The target was a stress-response A/B barrel domain-containing protein from Lachnospiraceae, possibly one domain of it: MINHIVMWKLKDFAEGRTKDENIDLLINGYEELKKHIPQIKDAYIKKNIEPKDGNFDTILFTRFNNKEEMESYLNHPEHKKYSALCKKLREDRASVDFED

The starting binder was a 119-residue nanobody: QVQLVESGGGLVQPGGSLRLSCAASGSLRSLNLVGWYRQAPGEQRESVASMLGGDVTFYADSVKGRFTISRDNAKNTVALQMNSLKPEDTAVYYCHAMKFSSRGNVDYWGQGTQVTVSS

The site was largely helical. Target Asp24, Leu25 and Asn28 faced the nanobody's CDR3, while target Glu32, His36, Lys81 and Leu85 met CDR2. The framework contributed too, with Tyr37 hydrogen-bonded to target Lys35 and Lys64 in a salt bridge with target Glu78. Numbering runs sequentially along each chain, without an antibody scheme, and every substitution is in the binder. All structures and binding outcomes here were computed, not measured.

The first candidate, Phe58→Ile in CDR2, weakened the modelled interaction relative to the starting design. The ring had lain against target Glu32, Leu33, His36 and Glu78, and the smaller isoleucine reached only the first three. Binder Tyr59 also lost its backbone hydrogen bond to target His36. New hydrogen bonds from binder Ser47 and Thr57 apparently did not compensate.

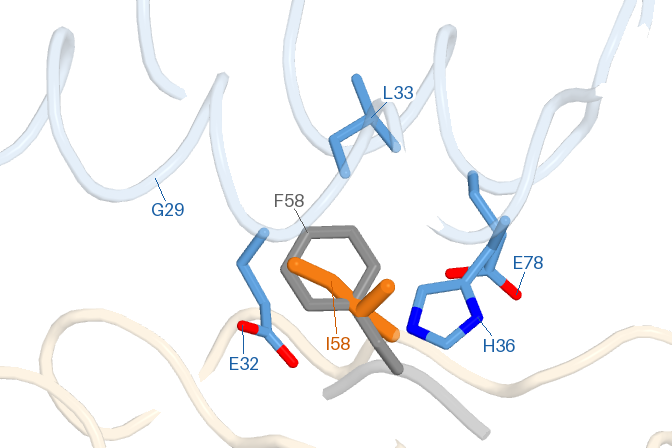
Phe58→Ile near target Glu32, Leu33, His36 and Glu78, with the old side chain gray, the new one orange and target residues blue. Throughout, dashed lines are the polar contacts of just the one model drawn; the description keeps to bonds found in a majority of the models.

With Phe100→His + Ser101→Asp in CDR3, the modelled interaction got stronger. Phenylalanine had simply rested on target Asp24, Leu25 and Asn28. Histidine hydrogen-bonded to Asp24, packed against Ile27 and made a backbone hydrogen bond to Asn28, while binder Asn32 gained contacts with target Leu25 and Asn28. A polar ring plausibly suits this partly polar patch. Position 101 only grazed the target before and after, though the two changes were not separated. This became the current lead.

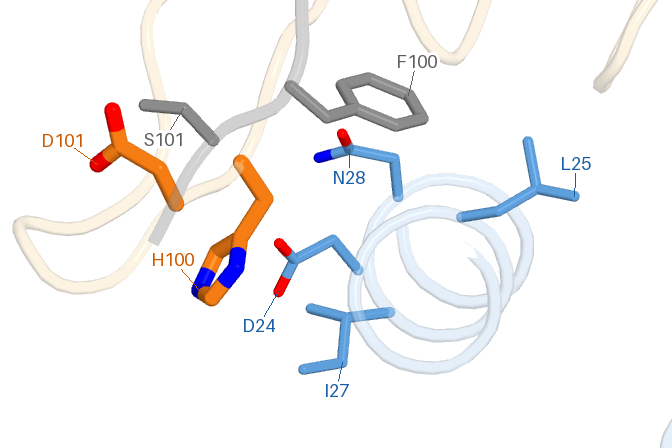
Phe100→His + Ser101→Asp with target Asp24, Leu25, Ile27 and Asn28.

Asn32→Ser + Leu33→Pro in CDR1 left the modelled interaction much weaker. The asparagine had hydrogen-bonded to target Asn28 and the backbone of Asp24, whereas the shorter serine only touched Leu25. Proline met target Asn28 instead of Glu32 and may have distorted the loop. Binder His100 also lost its backbone hydrogen bond.

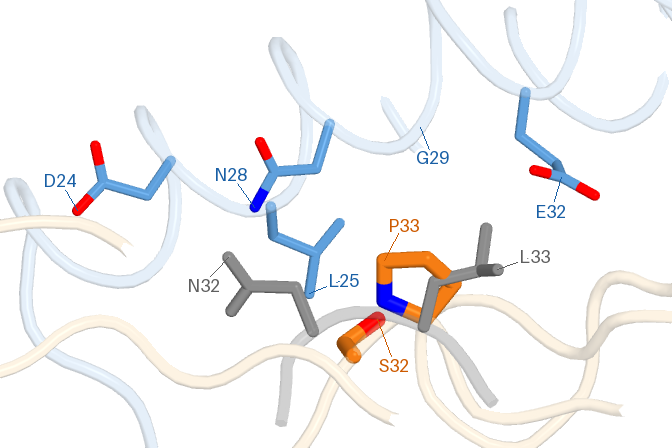
Asn32→Ser + Leu33→Pro with target Asp24, Leu25, Asn28 and Glu32.

Asn32→Tyr + Asp101→Val gave a weaker modelled interaction than the current lead. Tyrosine kept a hydrogen bond to target Asn28 but not the one to the Asp24 backbone, and valine made no lasting contact. Binder His100 shifted toward target Asp20 and Glu21, giving up Ile27 and its backbone bond to Asn28, perhaps displaced by the bulky tyrosine.

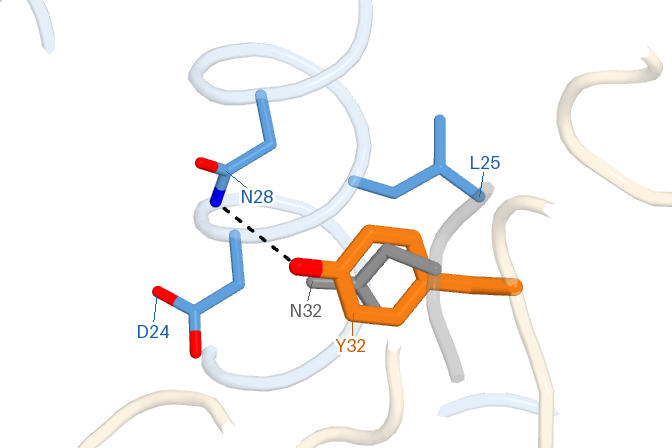
Asn32→Tyr with target Asp24, Leu25 and Asn28.

The modelled interaction weakened with His100→Phe + Asp101→Arg. Restoring phenylalanine removed both hydrogen bonds at position 100, along with the contacts binder Asn32 had gained when histidine arrived. Arginine hardly reached target Asp24. This pointed to the histidine as the useful residue, although the charge reversal could have contributed.

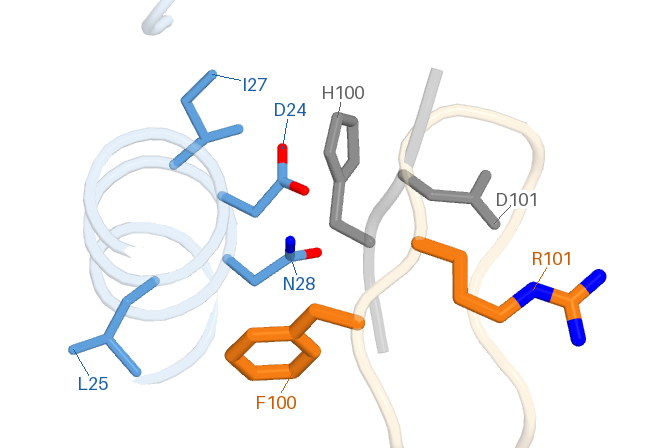
His100→Phe + Asp101→Arg with target Asp24, Leu25, Ile27 and Asn28.

Asn32→Tyr + His100→Ala made the modelled interaction far weaker, and no reliable complex emerged. Both original residues had hydrogen-bonded to target Asp24 and Asn28, so replacing them together probably undid that anchor.

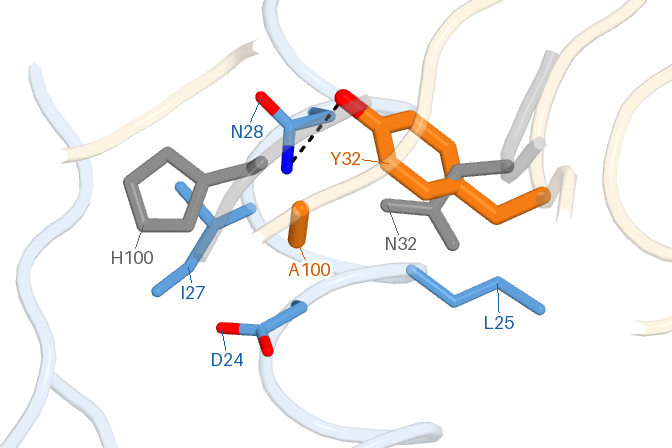
Asn32→Tyr + His100→Ala with target Asp24, Leu25, Ile27 and Asn28.

For Leu33→Phe + Phe58→Met, the modelled interaction was much weaker. The new phenylalanine spread from target Glu32 onto Asn28, and methionine covered much of the old ring's patch but missed His36. Binder Ser50 lost its hydrogen bond to target Glu32, and binder Asn32 and His100 each lost some packing. Crowding at position 33 was one possible cause.

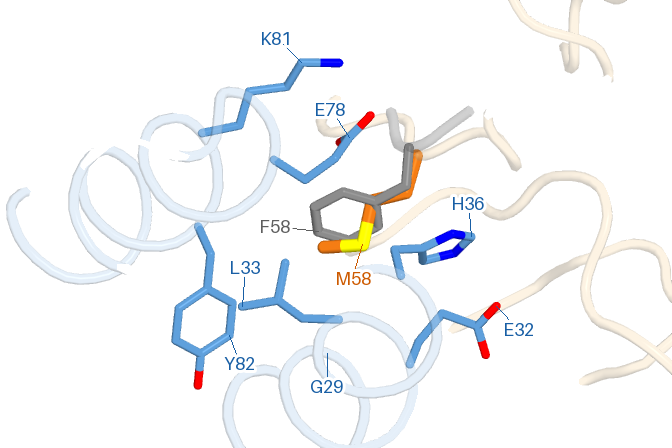
Phe58→Met with target Glu32, Leu33, His36, Glu78 and Tyr82.

Thr57→Asn + Tyr59→Phe in CDR2 left the modelled interaction essentially unchanged. Position 57 still bonded to target Lys81 through the backbone, and Tyr59 had only brushed the target in this comparison. Elsewhere, CDR3 gained contacts around target Glu31 while CDR2 lost some, perhaps an even trade. The current lead stayed.

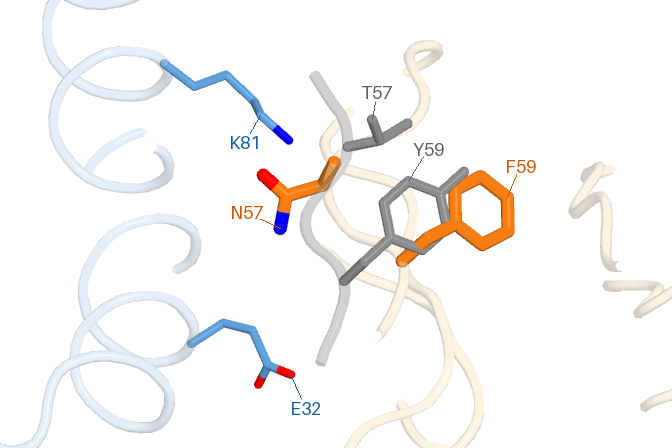
Thr57→Asn + Tyr59→Phe with target Glu32 and Lys81.

Met98→Ser + Asn105→Ile in CDR3 strengthened the modelled interaction. The two positions exchanged roles around target Asn28. Serine hydrogen-bonded where methionine had only packed, and isoleucine traded the asparagine's hydrogen bond for packing on Asn28 and Glu31. Binder Lys99 added a backbone bond to target Asn28 as binder Asn32 lost its bond there. The amide may have been better accommodated this way, and both substitutions were carried into the current lead.

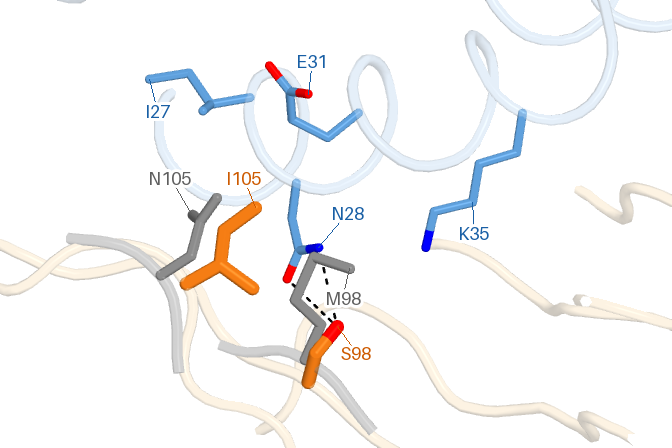
Met98→Ser + Asn105→Ile with target Ile27, Asn28, Glu31 and Lys35.

After Ser50→Asp + Tyr59→Lys, the modelled interaction was far weaker, with no dependable placement of the nanobody. Ser50 had hydrogen-bonded to target Glu32, and an aspartate there would probably repel that carboxylate. Tyr59 had bonded to target His36 through the backbone, and the lysine's share of the loss was unknown.

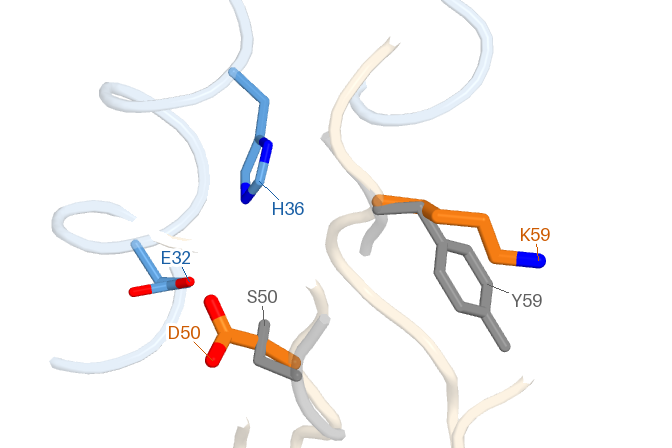
Ser50→Asp + Tyr59→Lys laid onto the earlier design's pose, with target Glu32 and His36.

Phe58→Ile, tried on the current lead, made the modelled interaction stronger. Phenylalanine had covered target Leu33, His36, Glu78 and Tyr82, while isoleucine touched only His36. Binder Tyr37 gained packing on target Glu32, and binder Thr57 added a hydrogen bond to target Lys81. These contacts did not fully explain why a substitution that had hurt earlier now helped. The backgrounds differed only in CDR3, which may have changed how the nanobody sat. Ile58 was kept.

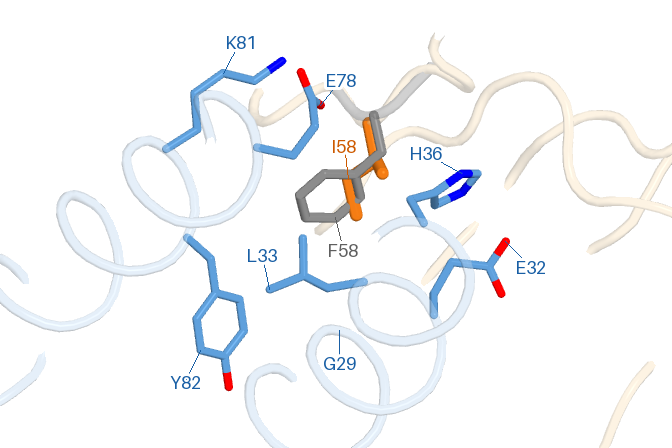
Phe58→Ile with target Leu33, His36, Glu78 and Tyr82.

Ser50→Asn made no appreciable difference to the modelled interaction. Asparagine preserved the hydrogen bond to target Glu32 and added some packing, suggesting that either small, neutral donor would serve. The current lead retained serine.

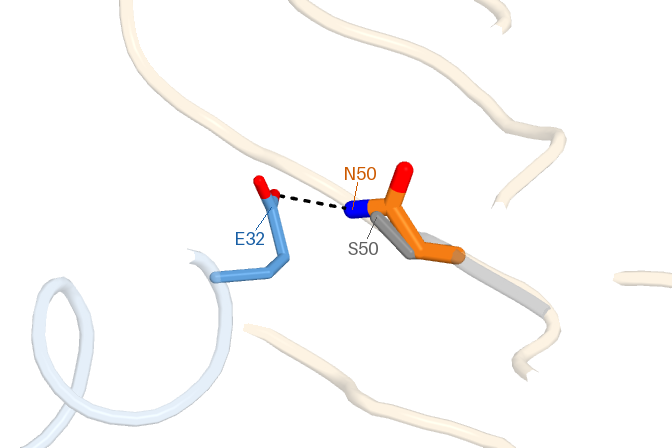
Ser50→Asn with target Glu32.

A weaker modelled interaction followed Ile58→Phe + His100→Ile. Phenylalanine recovered its broad patch, but the Tyr37 and Thr57 contacts gained with Ile58 disappeared. Ile100 packed on target Asp24, Ile27 and Asn28 as histidine had, without either hydrogen bond. Both changes may have cost something.

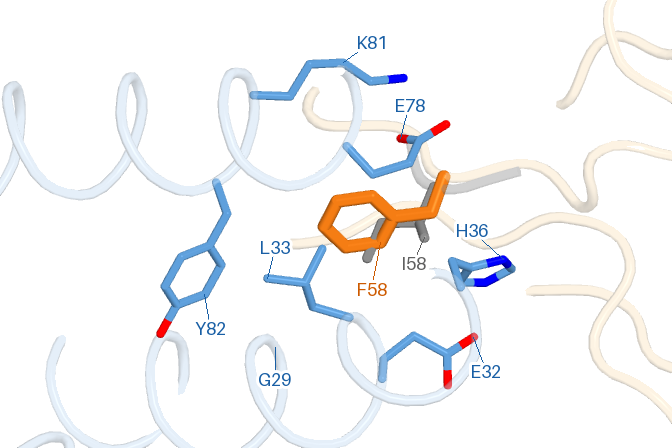
Ile58→Phe with target Glu32, Leu33, His36, Glu78 and Tyr82.

Ile58→Val + Ser98→Val weakened the modelled interaction greatly, leaving no credible binding arrangement. Valine lacks the hydroxyl with which Ser98 could bond to target Asn28, and at position 58 it may have been too short to reach target His36.

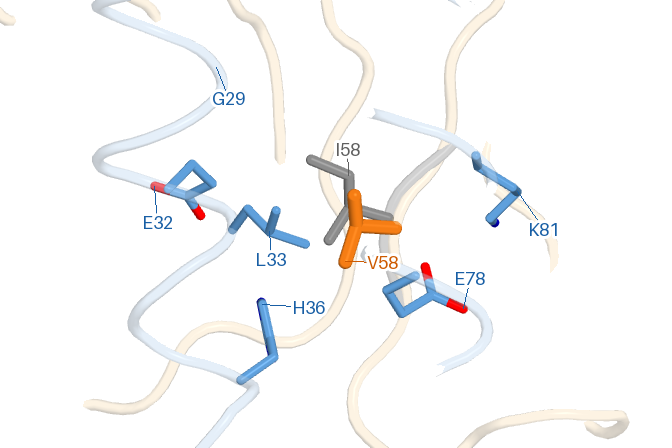
Ile58→Val laid onto the earlier design's pose, with target Glu32, Leu33 and His36.

With Leu33→Phe + Ile105→Arg, the modelled interaction became much weaker and the nanobody could not be placed with confidence. The leucine had rested on target Glu32, and the isoleucine on Asn28 and Glu31. Arginine might have paired with Glu31, but two larger side chains may have overfilled the space. Both candidates carrying Phe33 fared poorly, though neither isolated it.

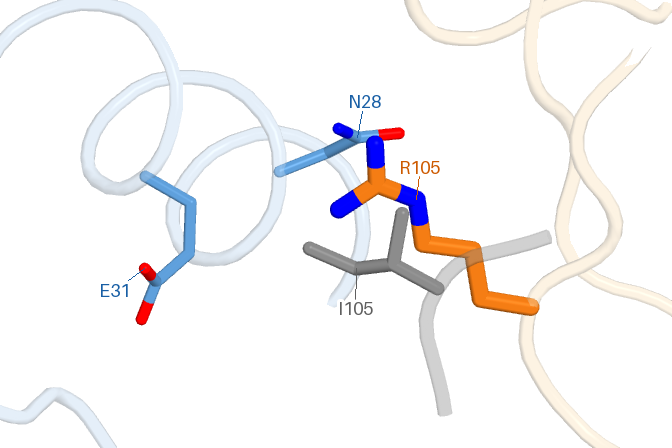
Ile105→Arg laid onto the earlier design's pose, with target Asn28 and Glu31.

Ile58→Phe + Ser98→Arg produced a far weaker modelled interaction. Arginine lay against target Asn28 without serine's hydrogen bond, and phenylalanine touched target Glu32, Leu33 and His36. Binder Tyr37 and Ser47 lost hydrogen bonds to target Glu32 and His36, respectively, suggesting that the added bulk pushed the framework away.

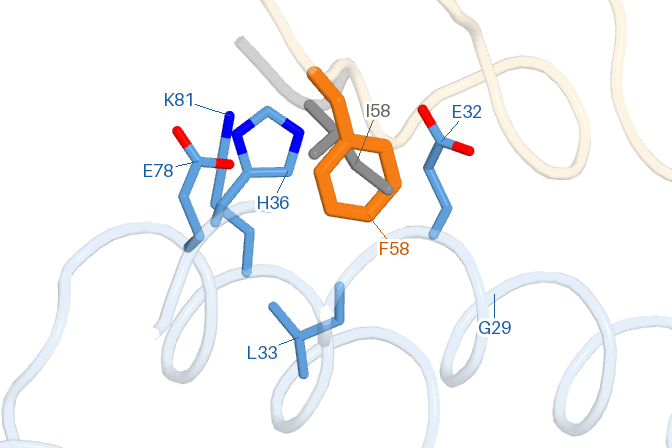
Ile58→Phe with target Glu32, Leu33 and His36.

Ser50→Gln + Leu52→Asp in CDR2 sharply weakened the modelled interaction, and no trustworthy complex formed. Leu52 had sat among target Leu25, Gly29, Tyr82 and Leu85, a largely nonpolar pocket where burying a carboxylate should be costly. Glutamine may also have been too long to reproduce serine's bond to target Glu32.

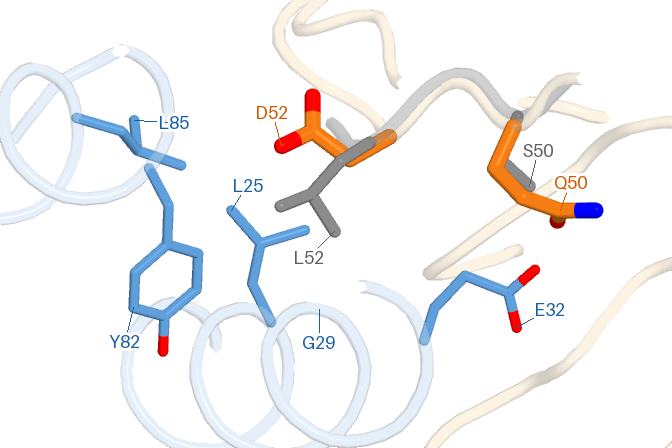
Ser50→Gln + Leu52→Asp laid onto the earlier design's pose, with target Leu25, Gly29, Glu32, Tyr82 and Leu85.

The best design carried Phe58→Ile + Met98→Ser + Phe100→His + Ser101→Asp + Asn105→Ile. Its interface was confidently predicted, and its modelled interaction was far stronger than at the start: QVQLVESGGGLVQPGGSLRLSCAASGSLRSLNLVGWYRQAPGEQRESVASMLGGDVTIYADSVKGRFTISRDNAKNTVALQMNSLKPEDTAVYYCHASKHDSRGIVDYWGQGTQVTVSS

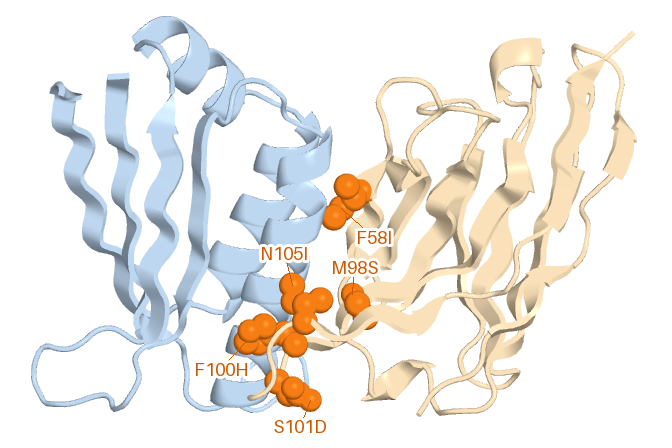
The final complex, with the target pale blue, the binder pale orange and side chains that differ from the start as orange spheres.

The predictions favored a binder that surrounded target Asp24 and Asn28 with hydrogen-bonding partners, using histidine at 100 and a small serine at 98, with Asn32 and Ile105 packed alongside. Around target Glu32, they favored a small neutral donor at binder position 50, either serine or asparagine, supported by Leu33 and the framework's Tyr37 and Ser47. Binder Leu52 filled the nonpolar pocket by target Leu25 and Leu85, while binder Thr57 and Lys64 held target Lys81 and Glu78. At position 58, isoleucine was preferred to phenylalanine only once CDR3 had changed.

The changes to avoid, mostly inferred from paired substitutions, were acidic residues at 50 or 52, nonpolar replacements for His100 or Ser98, serine or tyrosine at 32, proline or phenylalanine at 33, and arginine at 98 or 105.